Designing a minibinder against 4-hydroxybenzoyl-CoA thioesterase

A tryptophan on a loop of the target, 4-hydroxybenzoyl-CoA thioesterase from Pseudomonadota, is the landmark of this site. Six side chains of the starting design, a 74-residue minibinder, gather around it. All structures here are computer models, and every effect on binding is predicted from them rather than measured.

Target sequence: MSTHKEIVYTARVEFGDCDPAGIVWFPNFFRWIDAASRHFFAGCGVPRWEETTQTIGVIGTPLVDTHTRFVKVASYGDTLEIAVRITEWRDKSFVQTYRVTRGEDLILECEEVRIFAAKREGGGIRAVPIPPSIRALCE

Starting binder: SWPEYYAEHMFRNLIPFGKFMKDSYFFVGNVSLYKFFKDFFESLKKYAKEHGIDSEGKEKEVEELIEFFDSFFQ

Structure prediction before any mutation:
Amino acid sequence: MSTHKEIVYTARVEFGDCDPAGIVWFPNFFRWIDAASRHFFAGCGVPRWEETTQTIGVIGTPLVDTHTRFVKVASYGDTLEIAVRITEWRDKSFVQTYRVTRGEDLILECEEVRIFAAKREGGGIRAVPIPPSIRALCE
Amino acid sequence: SWPEYYAEHMFRNLIPFGKFMKDSYFFVGNVSLYKFFKDFFESLKKYAKEHGIDSEGKEKEVEELIEFFDSFFQ
């Protein structure tokens, strides 16, 4: 279980991320989680999606399913660490997991199913097979 | 006033979240959270109207996002 790469993304909670009482407005966690997903791929050595769009037609890894367990609130001034792993690889999709902490406190856990996507002719996006070179970097 | 401050502050949360959903296609993967987004917007519009707050520009920006999201499923 400890054989998966793990990369930590750090987020500082700013007042603009919060309601007026200074409690994180809960959807903002998903903006940080999405940034953490990109940070994971960068840390593995995957080129930015702008480059992979040009070289292999992959525009990114959009979300197709998510499950989140909220444990505690986070507040203005908190520093959050988001530990990111990919725990399962499929043909066109993968499972990416997130553990968000403030010091020793668990804030939330999130599991996402994401795809590797390309643009469709005529608009929209479609799932594509996971590029073997990207998978090899991230395993 | 507090109502104006609240409405402005929460639109400043709502709009960036809506743009995030568009850029990431999050609204496809989490239908419940997209429903929350729409419900929160309706509540915020009602709050602004009840307090005489002019948020028409911000409301239109969110409405354009919702139009995009809903048209994706057509």

That tryptophan is Trp25. The binder meets it with Met10, Asn13, Leu14 and Phe17 from helix 1 and with Phe36 and Phe40 from helix 2. Each round applies one or more swaps to the parent, the best design so far.

Round 1 makes Ala7Val/His9Arg/Pro16Arg in helix 1. Versus the parent, this variant is probably a much stronger binder. His9 lies against target Phe15, Asp19 and Pro20 and hydrogen-bonds to the Cys18 backbone, whereas Arg9 bonds to the backbones of Phe15, Cys18 and Asp19. Pro16 only grazes target Arg31. Arg16 rests against it despite their like charges, bonds to the target's Gly16 backbone and forms a salt bridge with Asp17. Position 7 has no lasting contact either way. The new polar links plausibly help, though this round cannot separate the swaps. All three carry forward.

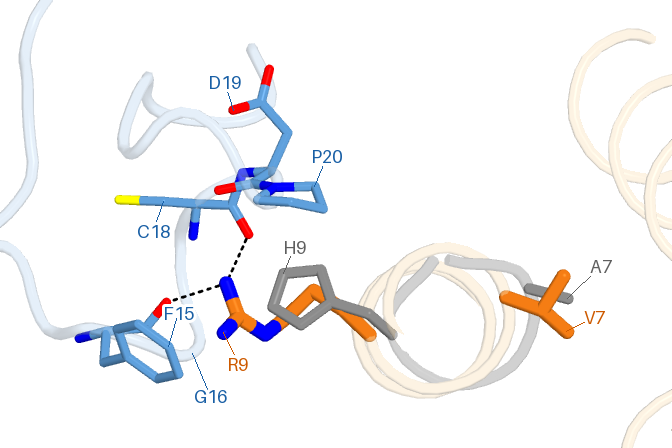
His9Arg and Ala7Val, old side chains in gray and new in orange, with target Phe15, Cys18, Asp19 and Pro20 in blue. The close-ups each come from a single predicted structure, whose polar contacts are dashed; the description keeps to bonds found in a majority of the models.

Round 2 makes Phe36Tyr in helix 2, and binding is likely to be far poorer. Both rings touch target Trp25, Phe26 and Pro27, and tyrosine adds a hydrogen bond to Trp25. Burying a hydroxyl in this nonpolar patch may cost more than the bond repays.

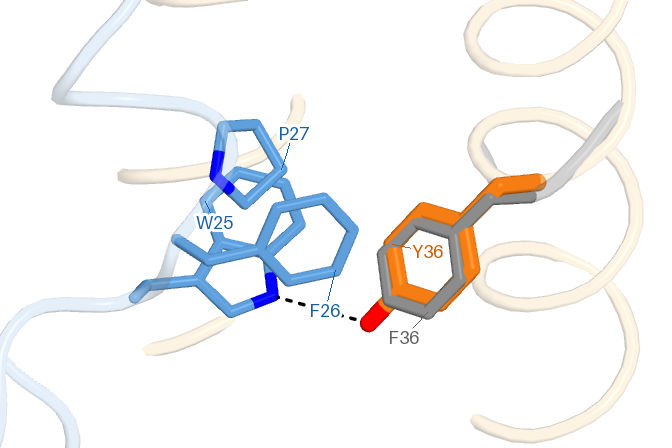
Phe36Tyr beside target Trp25, Phe26 and Pro27.

Round 3 makes Phe17Tyr/Phe20Leu/Leu33Phe. Predicted affinity goes down sharply. In the parent, Phe17 touches target Trp25, Pro27 and Arg31, Phe20 touches target Phe30, Arg31 and Asp34, and Leu33 touches target Phe26 and Phe30. The variant cannot be placed reliably on the target. It may disturb this broad packing surface, but no single swap can be blamed.

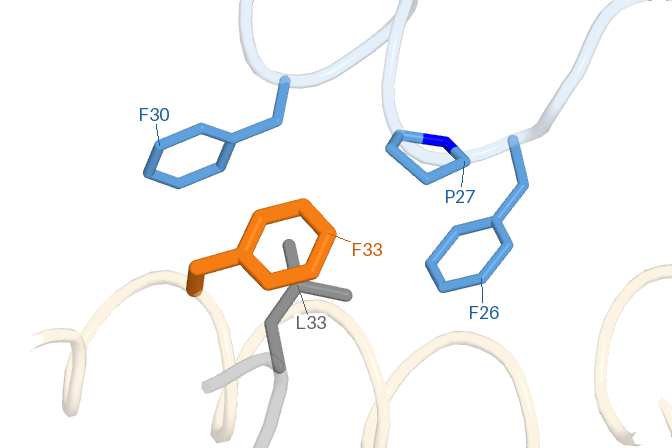
Leu33Phe with target Phe26, Pro27 and Phe30.

Round 4 tries Phe40Glu in helix 2, probably a weaker binder than the parent. Packing against target Trp25 gives way to a hydrogen bond, and binder Asn13 loses its bond to the target's Gly16 backbone. A carboxylate seems a poor substitute for a ring covering the tryptophan.

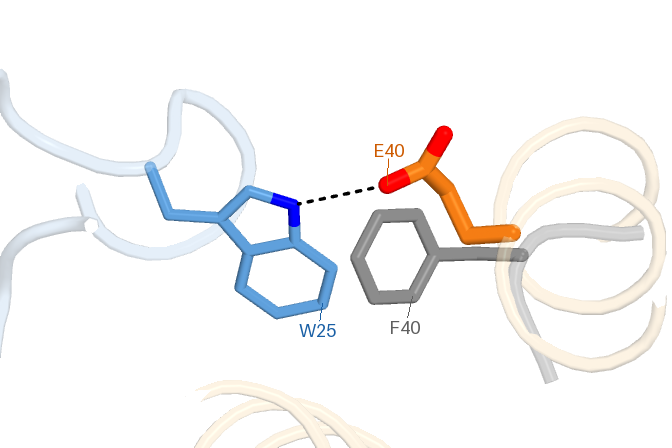
Phe40Glu next to target Trp25.

Round 5 makes Tyr6Phe/Met10Tyr/Asn13Leu in helix 1, and binding is likely to be poorer. Position 6 lets go of target Pro20, while position 10 picks it up. Leu13 touches target Asp17, Cys18 and Trp25 but lacks the asparagine's hydrogen bonds to Gly16 and Asn28. That loss is a plausible cause, although it is not isolated here.

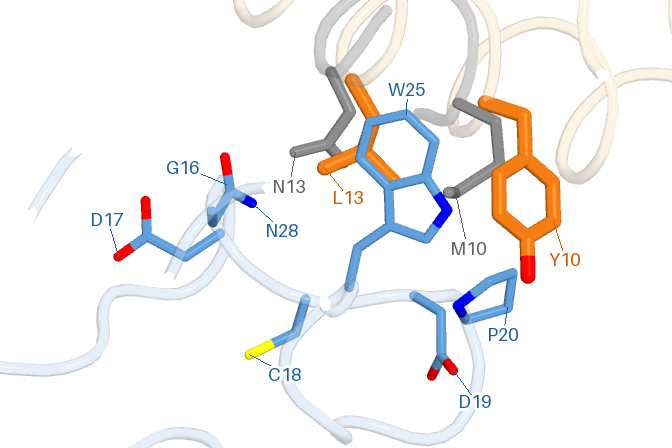
Asn13Leu and Met10Tyr among target Gly16, Pro20, Trp25 and Asn28.

Round 6 makes Arg9His/Asn30Met/Phe40Tyr. Predicted affinity stays about the same, and the parent is kept. Of the arginine's backbone bonds, His9 retains only the one to target Cys18. In the binder's loop, Met30 adds target Leu63 to the existing Thr66 contact, and in helix 2 Tyr40 still covers target Trp25. Either each swap matters little or their effects cancel.

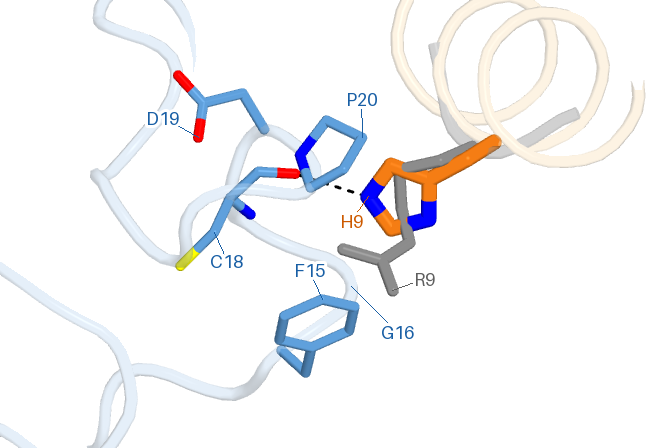
Arg9His with target Phe15, Cys18, Asp19 and Pro20.

Round 7 tries Arg16Pro. Versus the parent, it is probably a far weaker binder. The side chain that links to target Gly16 and Asp17 is gone, and no dependable bound arrangement emerges. Proline also lacks the backbone NH that helps hold a helix together. This lone reversal suggests that Arg16 supplies much of the gain in round 1.

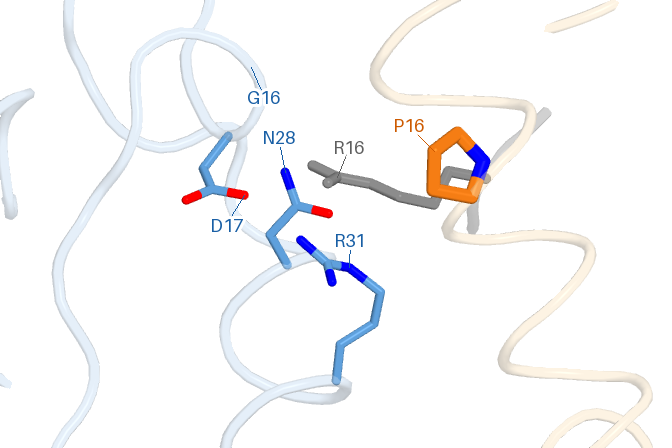
Arg16Pro near target Gly16, Asp17 and Arg31.

Round 8 makes Tyr5Leu/Tyr25Phe/Phe36Val, and binding is likely to be poorer. Binder position 5 loses target Phe15, and loop position 25 loses target Ile125. The small Val36 keeps target Phe26 but no longer reaches Trp25 or Pro27. Packing thins in three places, and any of them could contribute.

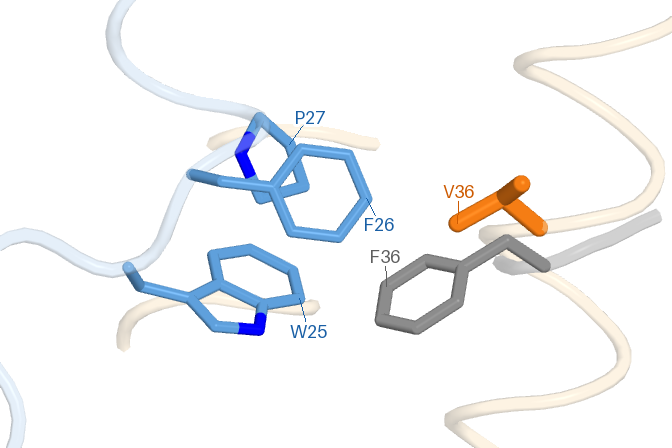
Phe36Val with target Trp25, Phe26 and Pro27.

Round 9 makes Arg9Glu/Arg16Met/Phe36Tyr. Predicted affinity falls steeply, and the variant's placement is uncertain. Both arginines that bond to the target stretch from Phe15 to Asp19 are removed, and a negative charge arrives near its aspartates. Phe36Tyr is already costly alone, however, so the share of the other swaps is unknown.

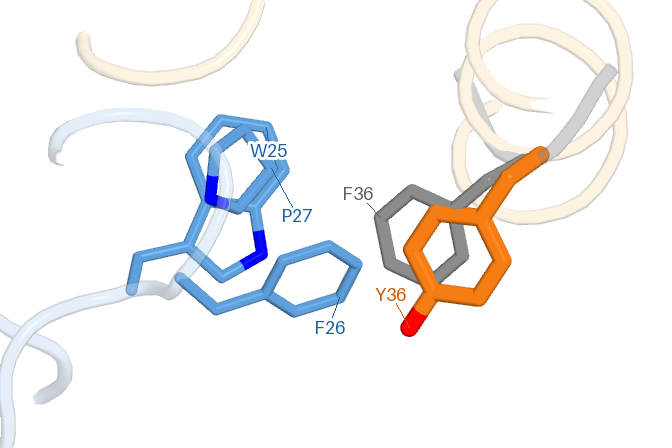
Phe36Tyr, with the variant overlaid on the parent's pose, beside target Trp25, Phe26 and Pro27.

Round 10 tries Gly29Asp in the binder's loop, probably a weaker binder than the parent. Glycine just brushes target Leu63, Val64 and Asp65. Aspartate settles against Val64, while binder Asn30 loses target Thr66. The loop may need glycine's flexibility, or the new charge may sit badly near target Asp65.

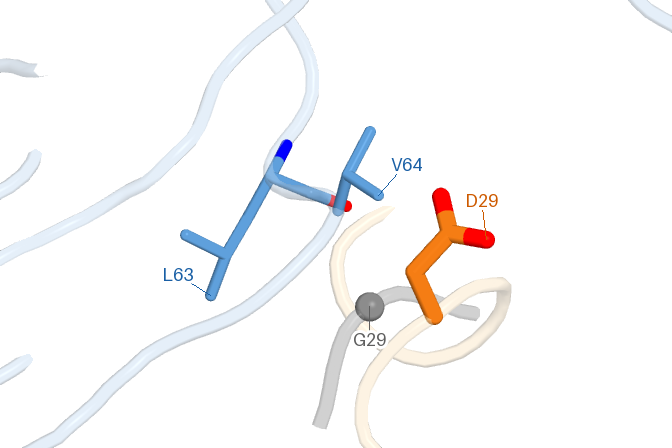
Gly29Asp beside target Leu63 and Val64.

Round 11 makes Phe36Ile, and binding is likely to be much poorer. The ring that meets target Trp25, Phe26 and Pro27 is removed, and modelling finds no convincing complex. Isoleucine is also nonpolar, so the ring's flat shape and reach appear to matter.

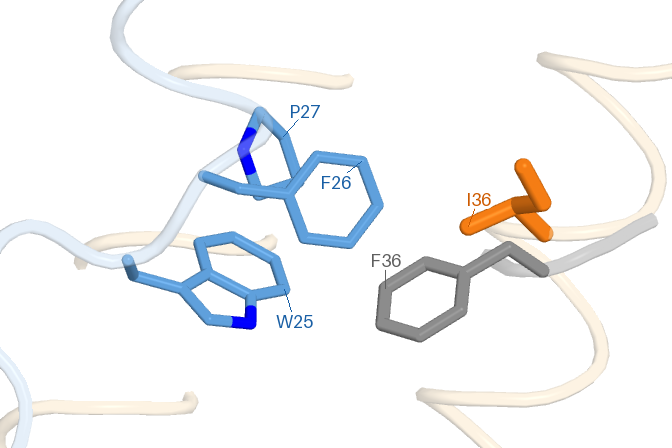
Phe36Ile near target Trp25, Phe26 and Pro27.

Round 12 makes Met10Leu/Arg16Asn/Leu33Met. Predicted affinity goes far down, and the new contacts cannot be read with confidence. Asparagine cannot reproduce the salt bridge to target Asp17. The other swaps also reshape side chains that meet target Trp25, Phe26 and Phe30, so the cause stays open.

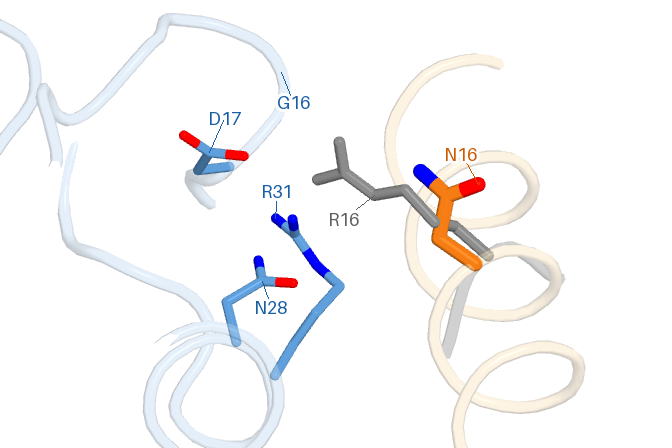
Arg16Asn with target Gly16, Asp17 and Arg31.

Round 13 tries Leu33Ile in helix 2. Versus the parent, it is probably the stronger binder. Both isomers lie against target Phe26 and Phe30, so the contacts do not explain the gain. Branching closer to the backbone may fit those rings more snugly. This variant becomes the parent.

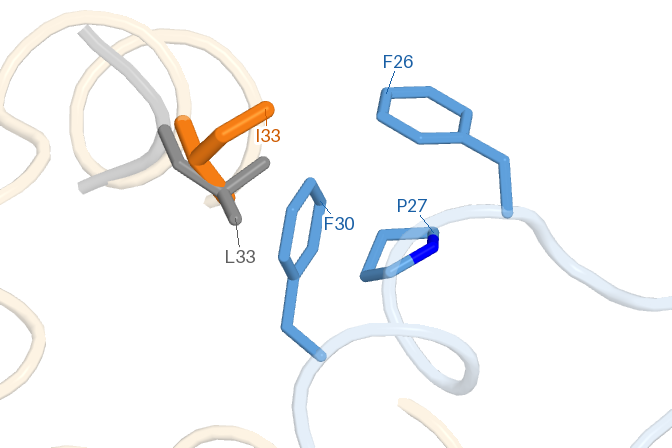
Leu33Ile beside target Phe26, Pro27 and Phe30.

Round 14 makes Trp2Leu/Ser24Tyr/Asn30Gln, and binding is likely to be far poorer. Leu2 gives up target Pro20, Tyr24 only skims the target, as serine does, and Gln30 loosens the contact with target Thr66. Binder Val28 gains target Pro62, but binder Phe17 loses target Trp25 and Arg31. Changes at the rim thus seem to unsettle the centre.

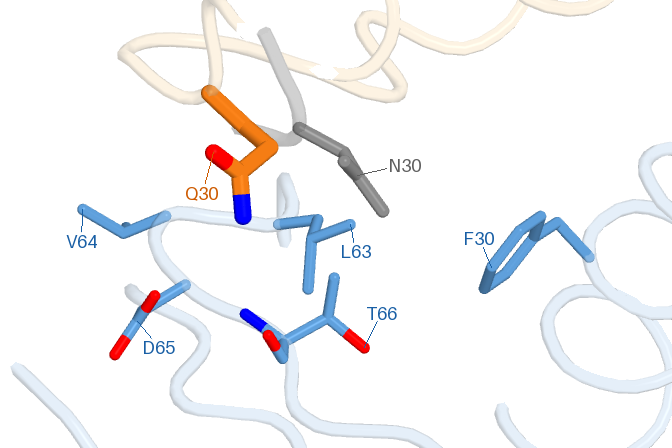
Asn30Gln near target Val64, Asp65 and Thr66.

Round 15 makes Phe17Ile in helix 1. Predicted affinity drops sharply. The parent's ring spans target Trp25, Pro27 and Arg31, whereas the variant has no trustworthy bound position. A shorter, branched side chain presumably cannot fill the same space.

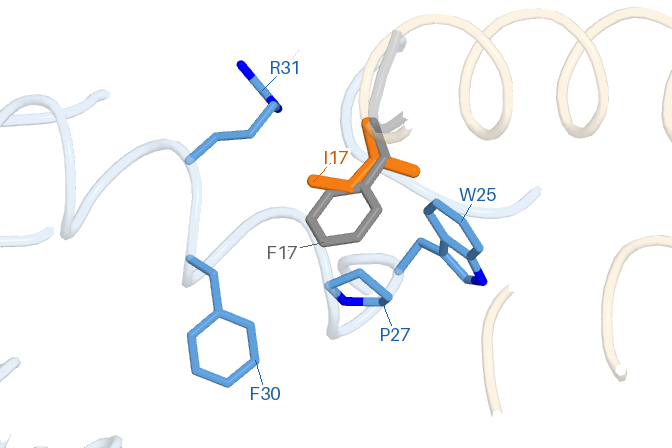
Phe17Ile, with the variant overlaid on the parent's pose, among target Trp25, Pro27, Phe30 and Arg31.

Round 16 tries Arg16Leu, probably a weaker binder than the parent. Leucine still leans on target Arg31 but loses the Asp17 salt bridge and the Gly16 hydrogen bond, and binder Asn13 also releases Gly16. Since leucine suits a helix well, arginine's value appears to include its polar links, beyond simply replacing proline.

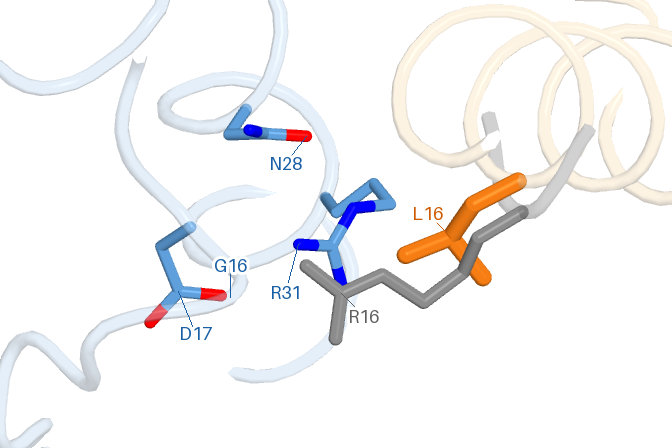
Arg16Leu beside target Gly16, Asp17 and Arg31.

Round 17 makes Asn13His, and binding is likely to be poorer. Histidine keeps the bond to target Asn28 and the contact with Trp25, presses on Asp17 and Cys18, and trades the Gly16 backbone bond for one to Cys18. Leu13 also loses Gly16 in round 5, so that bond, or asparagine's compactness, may be what counts.

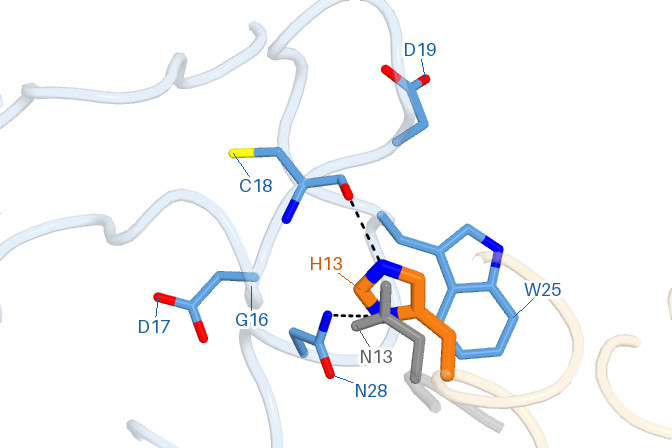
Asn13His with target Gly16, Cys18, Trp25 and Asn28.

Round 18 makes Phe36Lys. Predicted affinity goes down greatly. Lysine loses target Trp25 and Pro27 and scarcely reaches target Phe26, while binder Met10 leaves target Asp19. A flexible, charged chain seems ill matched to this nonpolar patch.

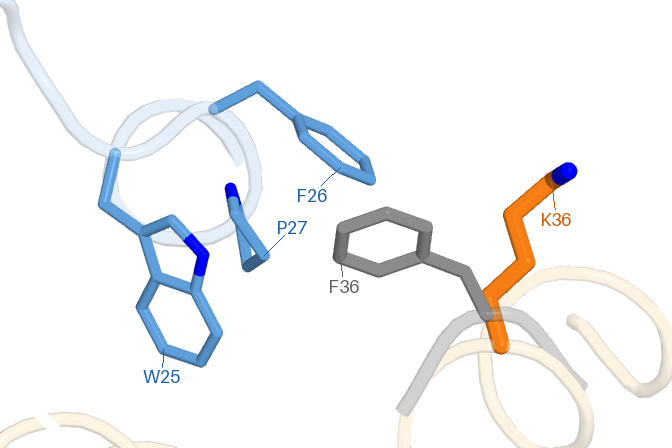
Phe36Lys beside target Trp25, Phe26 and Pro27.

The best design overall comes from round 13. It carries Ala7Val/His9Arg/Pro16Arg/Leu33Ile, has a confidently modelled interface, and is predicted to bind far better than the start.

Final binder: SWPEYYVERMFRNLIRFGKFMKDSYFFVGNVSIYKFFKDFFESLKKYAKEHGIDSEGKEKEVEELIEFFDSFFQ

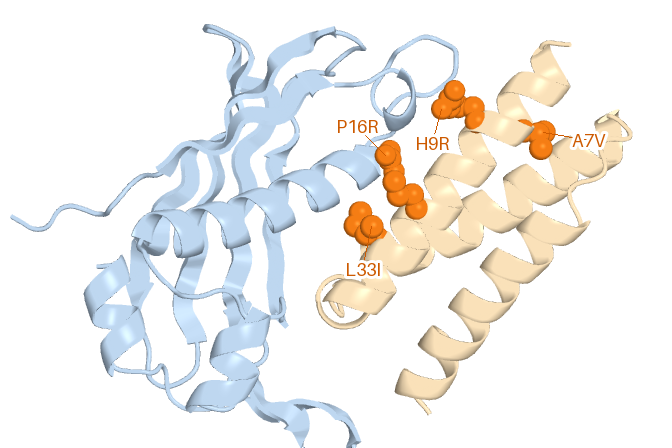
The whole final complex, target in pale blue and binder in pale orange, with side chains that differ from the start as orange spheres.

The predictions favor a binder that covers target Trp25, Phe26, Pro27 and Phe30 with closely fitted nonpolar side chains: phenylalanine at binder positions 17 and 36, isoleucine at 33, and an aromatic ring at 40. Beside this core they favor Arg16, reaching target Asp17 and the Gly16 backbone, and a compact Asn13, bridging target Gly16 and Asn28. Glycine is preferred to aspartate at binder position 29, while the separate value of Val7 and Arg9 is unresolved.

They disfavor a hydroxyl, a charge or a smaller branched side chain at binder position 36, isoleucine at 17, glutamate at 40, and loss of the arginine at 16. Around the target's tryptophan, fitted packing is expected to serve better than an added hydrogen bond.